Pcc1 offers a binder an awkward mixture of surfaces. One of its helices has a greasy strip, V73, V77, A78 and L82, edged by the acids E67, E71, E74 and E79. Beside it, strand residues add L9, the lysines K10 and K11, and the broad aromatic face of W16. A binder needs enough hydrophobic surface to cover the strip, but its polar groups must find partners among all those charges.

The target is the KEOPS complex subunit Pcc1 from Methanothermobacter, part of a complex that helps make a universal tRNA modification. No structure or outcome here is measured: a structure prediction model folds each complex, and the effect of each sequence change is inferred from how confident the model is in the interface.

Target, Pcc1: MVLVAVDELKKSPEGWKLRLKLMIPDEIREEAIDKLAAKFRDYSFSAGPRGVDVLVSFRITEPWEDETVHEVVETIVAELSLFIDRMEGSGGL

Starting binder, 67 residues: NNLTFKEIKEIFKKLYKIMKRIGPNKEKVYEEIMRQVGIEDEKDKEIVKNLVEFKVALFKKFKKQNQ

Structure prediction before any mutation:
């Protein structure tokens, strides 16, 4: 089971920055980082104190609303959650 | 079983509506979403539980910034 925590969601002139923490068991953390980085090449993954830190940069074409930003974040979390779930167990087809 | 990406996105939409109606209480939100969806697979139920925890946390943490 993997918990995803949102540490930061911030807008800057360069676009949006999202920082997540993935709670991944220590025994698979290095393998998880390797696999995550291979699949999600645009995201940054690193070992953190409580699992894996993820940094994602993204842009939203203006005009935008809060719901649009949340939908992008939810998409990222959904993709990560499904990938990690399948990595921990026998992945479904 | 096998929740799909599309099904997870639909769950997020339902969770938002549920939390607006009954508030961001993890247990009550989980009970309500499970009532609305017919998920029987225990692995899929665990995924939904994590999605609820995530969505509740997002709702609480960022609502004062993004209202």
């Amino acid at each position: 089971m993997v918990l995803v925590a949102v540490d930061e969601l911030k807008k800057s002139p360069e676009g949006w920055k999202l920082r997540l923490k993935l709670m991944i068991p220590d025994e698979i953390r290095e393998e998880a980082i390797d696999k995550l980085a291979a699949k999600f090449r645009d995201y940054s993954f690193s070992a953190g104190p409580r699992g894996v830190d993820v940094l994602v940069s993204f842009r939203i074409t203006e005009p935008w609303e809060d719901e649009t930003v949340h939908e992008v974040v939810e998409t990222i979390v959904a993709e990560l959650s499904l990938f990690i779930d399948r990595m921990e167990g026998s992945g479904g087809l | 079983n096998n929740l799909t990406f599309k099904e997870i996105k639909e769950i997020f939409k339902k969770l938002y509506k549920i939390m607006k109606r009954i508030g961001p209480n993890k247990e009550k939100v989980y009970e309500e979403i499970m009532r609305q969806v017919g998920i029987e697979d225990e692995k899929d139920k665990e995924i939904v539980k994590n999605l609820v925890e995530f969505k509740v946390a997002l709702f609480k943490k960022f609502k004062k910034q993004n209202q």

The starting binder mostly uses its helices 1 and 3. On helix 1, F5 and I8 cover target residues around A78 and L82, K9 hydrogen-bonds to T75, and F12 lies on E74. On helix 3, F54 sits against V6, V73 and V77, K55 pairs with E74, and F62 rests on L9. Each mutant below is built on the running best at that point.

### N1S

This edit is in the loop at the binder's N-terminus, ahead of helix 1. N1 has no steady contact with the target, so a small polar side chain replaces a slightly larger one at a loose end.

Once N1S is introduced, the predicted interaction between binder and target strengthens greatly, and the edit is carried forward. S1 now hydrogen-bonds to the target's D85, a sensible partner for a hydroxyl. Further off, N50 gains packing on V2 and F54 on E74. One hydrogen bond at a chain end hardly seems enough for so large a gain, and the contacts don't explain the rest.

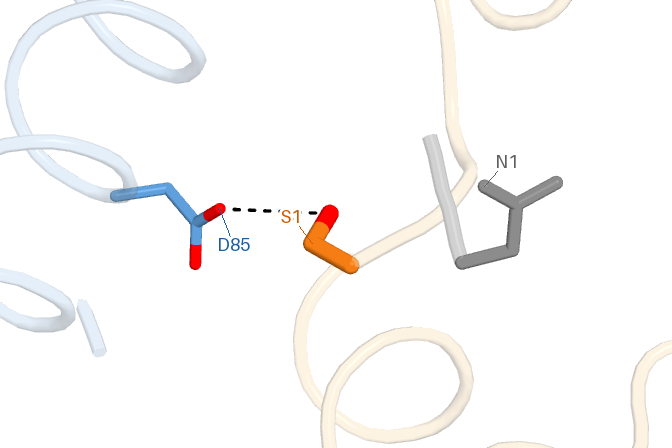
Close-up of N1S, with the old side chain in gray, the new one in orange and the target's D85 in blue. Only one of the repeated predictions is pictured each time, with dashes for its possible hydrogen bonds; a bond that most other predictions lack is treated as absent in the text.

### F12R

F12 is on helix 1, where its ring lies against the target's E74. The edit swaps that aromatic for a long, positively charged side chain next to an acid.

Versus the running best, F12R is predicted to bind far worse, so F12 stays. On paper, arginine and E74 are a natural pair, but the model can't place R12 with any confidence. The likely reason is that a possible charge attraction doesn't make up for the lost aromatic surface.

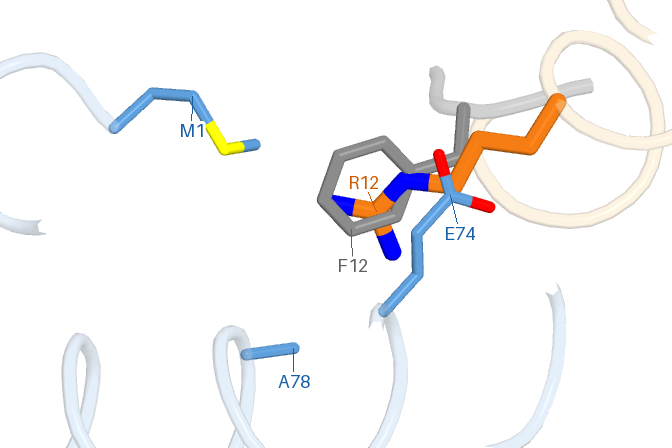
Close-up of F12R, with the target's M1, E74 and A78.

### N50V

N50 is on helix 3 and packs on V2 and L3, near the target's N-terminus. Valine is about as bulky but has no polar group, which looks reasonable beside two hydrophobic residues.

For the N50V variant, predicted binding to the target probably deteriorates, and the edit is dropped. V50 keeps L3 but loses V2. K55 picks up a hydrogen bond to H70, yet I8 loses A78, and F54 loses both V73 and E74. The weaker packing by these neighbors probably matters more than the new hydrogen bond.

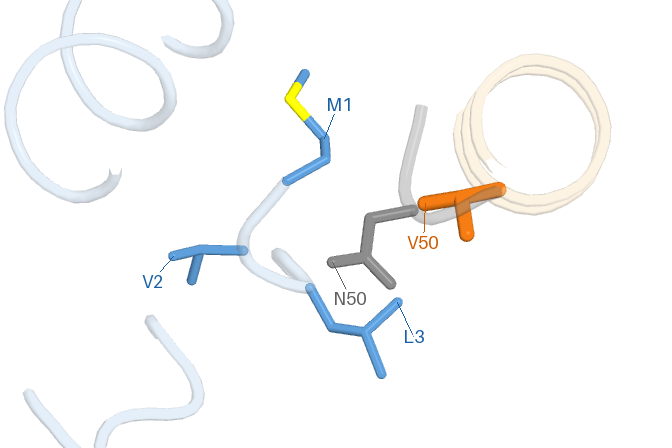
Close-up of N50V, with the target's M1, V2 and L3.

### F62Y

F62, toward the end of helix 3, packs on the target's L9 and H70. Tyrosine keeps the ring and adds a hydroxyl, so this edit tests whether a little polarity helps here.

Adding F62Y to the binder should make binding weaker, by the model's estimate, and F62 is kept. Y62 still packs on L9 and H70, and its side chain even gains a hydrogen bond to the backbone of L9. The only listed loss is N50's packing on V2. The contacts therefore don't account for the drop, though the cost of burying a polar hydroxyl could be part of it.

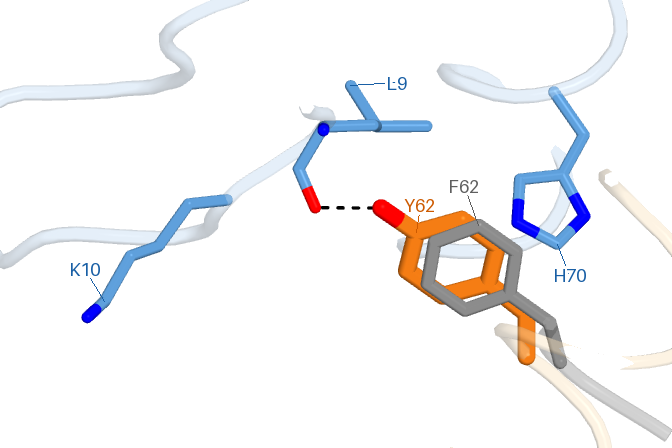
Close-up of F62Y, with the target's L9, K10 and H70.

### I8K

I8 is on helix 1 and packs on A78 and L82, in the greasy strip of the target's helix. The edit puts a charged amine at the end of a long chain there.

Once I8K is introduced, the predicted interaction between binder and target weakens greatly, so I8 stays. K8 finds no steady contact, and the whole pose shifts. Y16 and F59 gain packing on H70, but F5 loses T75, K9 loses its hydrogen bond to T75, and N50 loses V2. The simplest inference is that a charged side chain is a poor match for a hydrophobic patch.

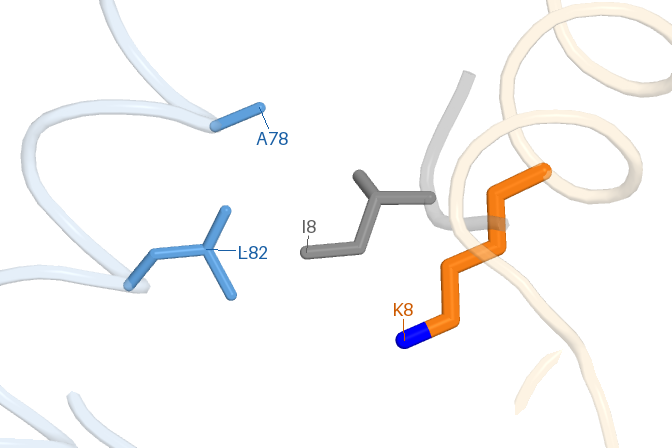
Close-up of I8K, with the target's A78 and L82.

### T4E

T4 is in the loop just before helix 1 and has only a marginal contact with the target's L82. Glutamate is longer and brings a negative charge.

Versus the running best, T4E is predicted to bind worse, and the edit isn't kept. This is despite a new salt bridge between E4 and the target's R86. The contacts show no matching loss, so they don't explain the result. It is a useful reminder that an extra salt bridge at the rim needn't improve the prediction.

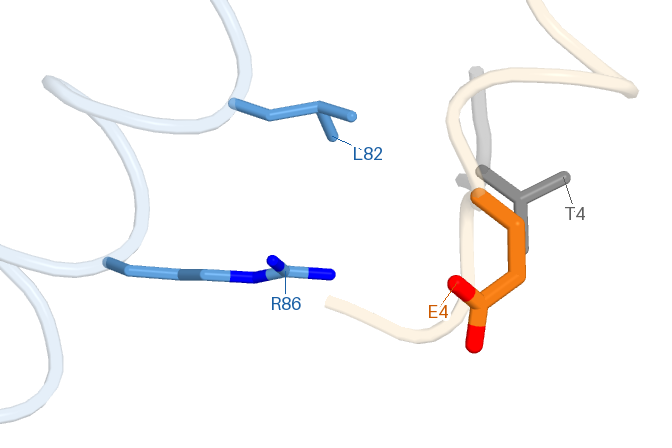
Close-up of T4E, with the target's L82 and R86.

### F62V

This edit returns to position 62 on helix 3, where F62 packs on L9 and H70. Valine stays hydrophobic but is much smaller and has no ring.

For the F62V variant, predicted binding to the target probably improves, and V62 joins the running best. The pose shifts, and V62 now packs on D66, V69 and H70. Y16 and F59 also reach H70, and K55 hydrogen-bonds to it. In exchange, F5 loses T75, I8 loses A78 and N50 loses V2. A plausible reading is that the smaller side chain lets the helices settle more closely around H70.

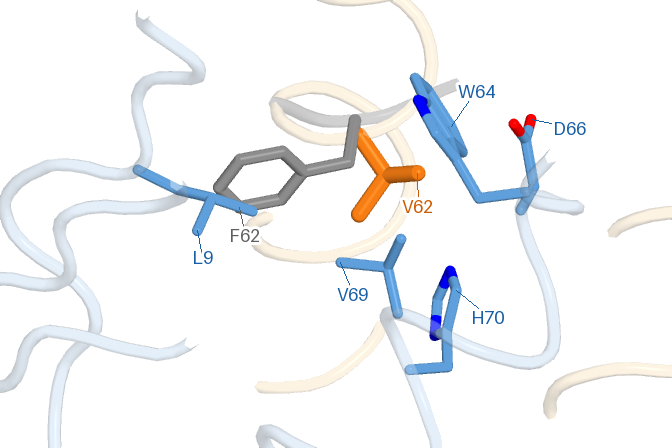
Close-up of F62V, with the old binder laid onto the new pose and the target's L9, W64, D66, V69 and H70.

### Q65M

Q65 is near the C-terminal end of helix 3. Its side chain hydrogen-bonds to the backbone of L9 and K11 and packs on K10 and W16. Methionine is similar in length but gives up the hydrogen bonds for a greasy, flexible chain.

Adding Q65M to the binder should make binding tighter, the model predicts, and M65 is carried forward. It packs on L9, K10 and W16, while F54 regains V73 and K61 loses L9. Hydrophobic contact with L9 and W16 probably outweighs the lost hydrogen bonds.

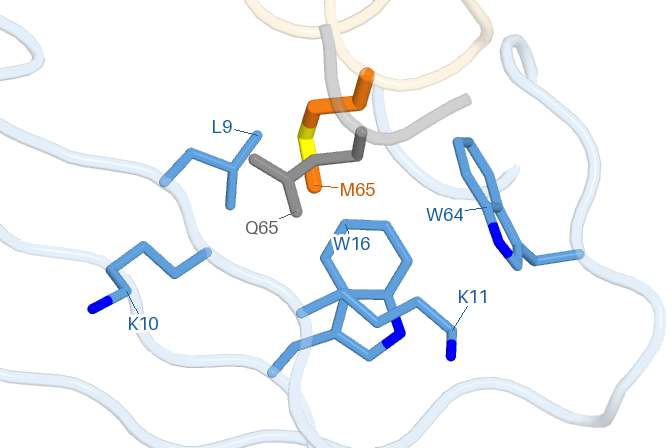
Close-up of Q65M, with the target's L9, K10, K11, W16 and W64.

### F12Q

Position 12 on helix 1 comes up again, with F12 still lying on E74. Glutamine is polar and uncharged, so it removes the ring without adding a charge.

Once F12Q is introduced, the predicted interaction between binder and target weakens greatly, and F12 stays. Q12 still packs on E74, but I8 loses L82. Since the contact with E74 survives, touching that residue is evidently not enough. The aromatic surface itself seems to matter.

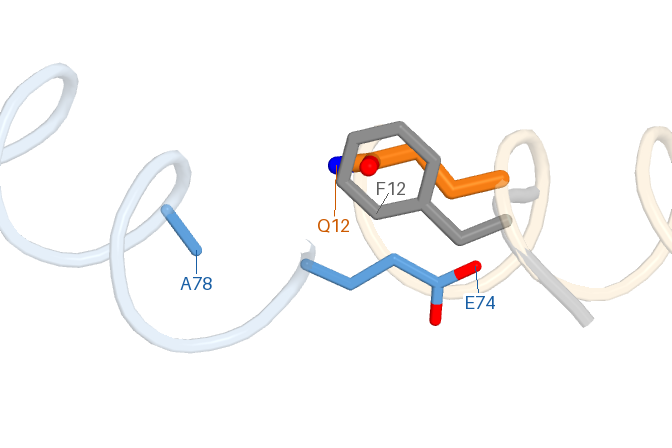
Close-up of F12Q, with the target's E74 and A78.

### K9R

K9, on helix 1, hydrogen-bonds to the target's T75. Arginine keeps the positive charge but has a larger, differently shaped head group.

Versus the running best, K9R is predicted to bind far worse, so K9 is retained. R9 has no steady contact with the target, and the hydrogen bond to T75 is gone. Positive charge alone apparently can't stand in for lysine here, and the bulkier head group may be what fails to fit.

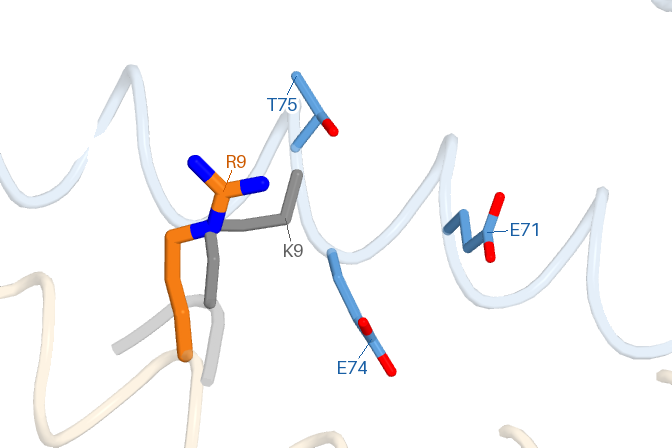
Close-up of K9R, with the target's E71, E74 and T75.

### M65A

M65, on helix 3, packs on the target's L9, K10 and W16. Alanine is still hydrophobic but cuts the side chain down to a single methyl.

For the M65A variant, predicted binding to the target probably deteriorates by a wide margin, and M65 stays. A65 touches only W16, and although V62 picks up packing on L9, that doesn't compensate. The likely cause is lost reach: alanine is too short to cover what methionine covers.

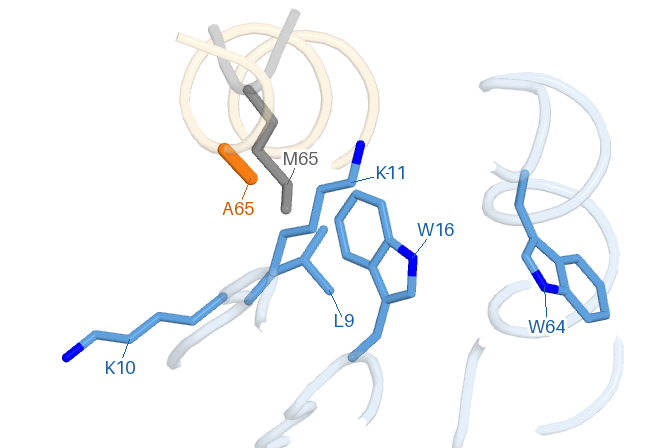
Close-up of M65A, with the target's L9, K10, K11, W16 and W64.

### S1Y

S1 is in the N-terminal loop. In the current running best it no longer holds a steady contact with the target. Tyrosine keeps a hydroxyl but adds a large ring.

Adding S1Y to the binder should make binding much weaker, according to the model, and S1 is kept. Y1 does form a hydrogen bond to the target's D85, while F54 loses its packing on V73. Bulk at the chain end may be disruptive, but the contacts explain only part of so large a drop.

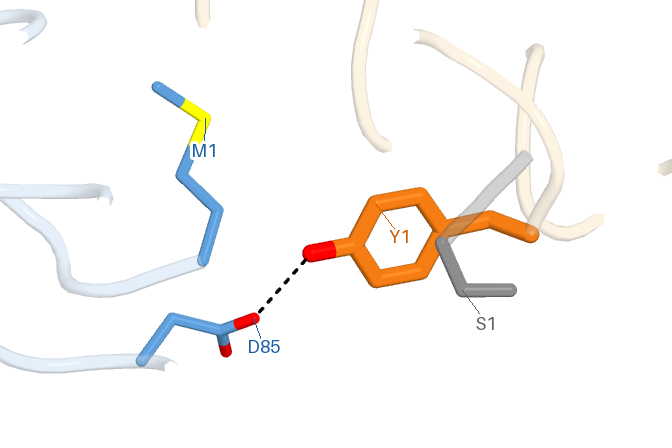
Close-up of S1Y, with the old binder laid onto the new pose and the target's M1 and D85.

### N66M

N66, next to M65 on helix 3, packs on the target's W64 and hydrogen-bonds to D66. Methionine offers more greasy surface to the tryptophan but can't keep that hydrogen bond.

Once N66M is introduced, the predicted interaction between binder and target persists essentially unaltered, so the running best doesn't change. M66 packs on W64 and D66, and the binder's Y16 now hydrogen-bonds to D66. One polar contact seems to replace another, which would fit the even result.

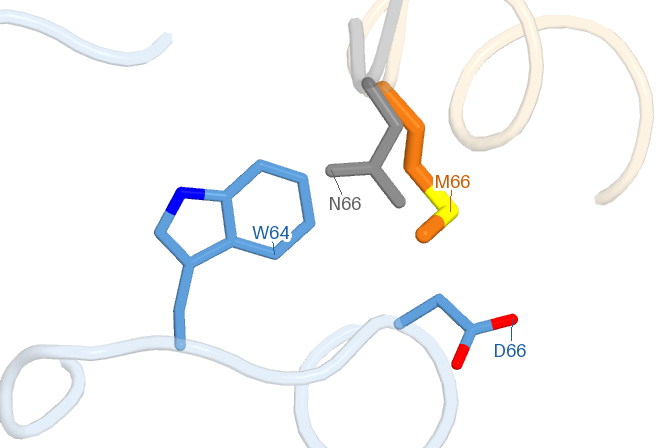
Close-up of N66M, with the target's W64 and D66.

### N50L

N50, on helix 3, packs on the target's L3. Leucine is hydrophobic like the valine tried earlier, but longer.

Versus the running best, N50L is predicted to bind about equally well, and N50 stays. L50 makes only glancing contact with M1 and L3, and F54 loses V73. A greasier residue gains no real grip on this part of the target, so a tie is unsurprising.

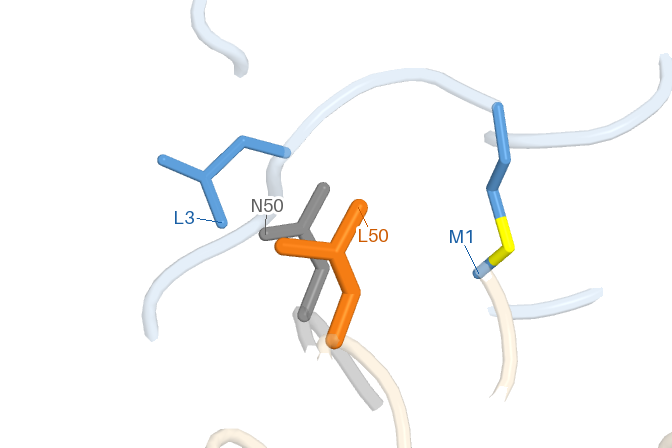
Close-up of N50L, with the target's M1 and L3.

### F12K

F12 on helix 1 still packs on E74. Lysine again sets a positive charge near that acid, on a slimmer side chain than arginine's.

For the F12K variant, predicted binding to the target probably deteriorates sharply, and F12 is kept. K12 makes only slight contact with E74 and forms no salt bridge. F5 loses A78 and L82, and I8 loses L82, while V62 gains L9. As with arginine, the charge doesn't seem to repay the loss of the ring.

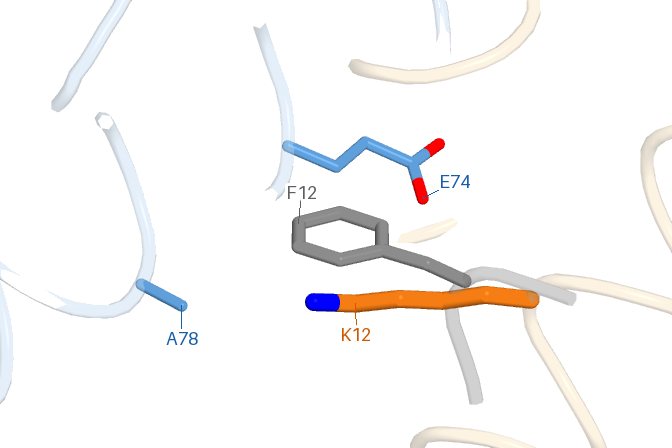
Close-up of F12K, with the target's E74 and A78.

### F12W

Here F12, packed on E74, gives way to a larger aromatic. The edit keeps the ring character that arginine, glutamine and lysine all lack.

Adding F12W to the binder should make binding much weaker, the model suggests, so F12 remains. W12 touches more of the target than F12 does, packing on V73, E74 and V77, and F54 gains V4. But K9 loses its hydrogen bond to T75 and V62 loses H70. Tryptophan is probably too big for this spot and displaces useful neighbors.

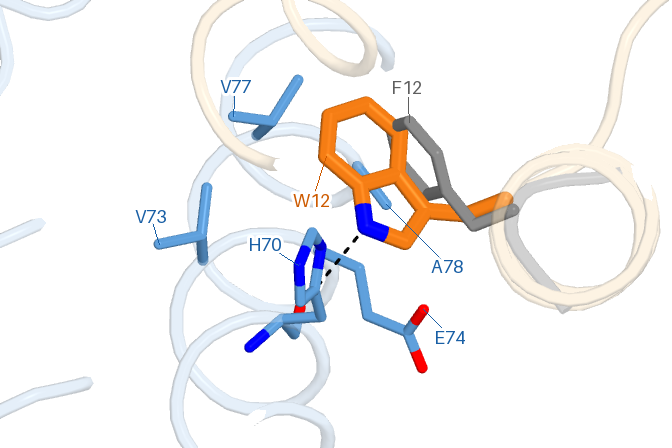
Close-up of F12W, with the target's H70, V73, E74, V77 and A78.

### K9H

K9 on helix 1 still hydrogen-bonds to T75. Histidine is shorter, carries a ring, and is often uncharged.

Once K9H is introduced, the predicted interaction between binder and target weakens greatly, and K9 stays. H9 only grazes E74, T75 and A78, the hydrogen bond is lost, and I8 no longer packs on L82. Histidine probably lacks the length to replace lysine's contact.

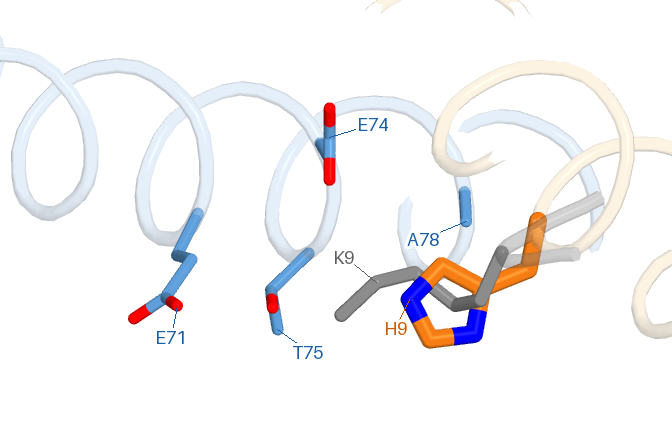
Close-up of K9H, with the target's E71, E74, T75 and A78.

### K9Q

The same lysine, with the same hydrogen bond to T75, is replaced by glutamine, which is polar and fairly long but uncharged.

Versus the running best, K9Q is predicted to bind worse, though the drop is not as large as with arginine or histidine. K9 is kept. Q9 barely meets T75 and makes no hydrogen bond to it. Being polar is evidently not sufficient, and losing that bond is the likeliest cost.

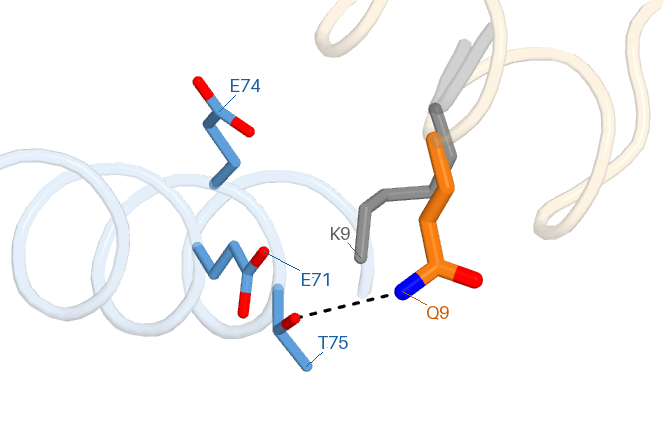
Close-up of K9Q, with the target's E71, E74 and T75.

### The best design and what this target wants

The overall best is the starting binder with N1S, F62V and Q65M, and it is predicted to bind far better than the start.

Final binder: SNLTFKEIKEIFKKLYKIMKRIGPNKEKVYEEIMRQVGIEDEKDKEIVKNLVEFKVALFKKVKKMNQ

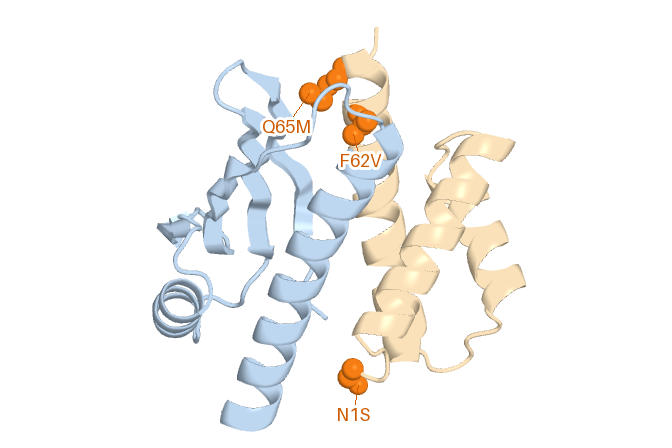
The whole final complex, with the target in pale blue, the binder in pale orange, and the side chains that differ from the start as orange spheres.

The predictions favor a binder that covers the hydrophobic strip of Pcc1's helix with greasy side chains and places its few polar groups precisely. On helix 1, I8 should stay hydrophobic against L82, since lysine there is predicted to be very costly. Position 12, over E74, wants phenylalanine in particular: arginine, lysine and glutamine lose the ring, tryptophan is probably too large, and all four fare far worse. Position 9 wants lysine, whose hydrogen bond to T75 is missing in the arginine, histidine and glutamine mutants alike.

On helix 3, F54 covers V6, V73 and V77, and K55 pairs with E74; neither is tested by an edit. Position 62, near D66 and H70, favors compact valine over phenylalanine, while tyrosine is worse than phenylalanine. Position 65 wants a long, flexible hydrophobic chain across L9, K10 and W16: methionine beats glutamine, and alanine is far too short. Positions 50 and 66 are more tolerant, although valine at 50 is predicted to hurt.

At the N-terminus, small serine is favored over asparagine and tyrosine, for reasons the contacts only partly show. The main things to avoid are charge set against the greasy strip, oversized rings where phenylalanine already fits, and the assumption that a new salt bridge or hydrogen bond must help. T4E, F62Y and S1Y each gain one, and each is predicted to bind worse.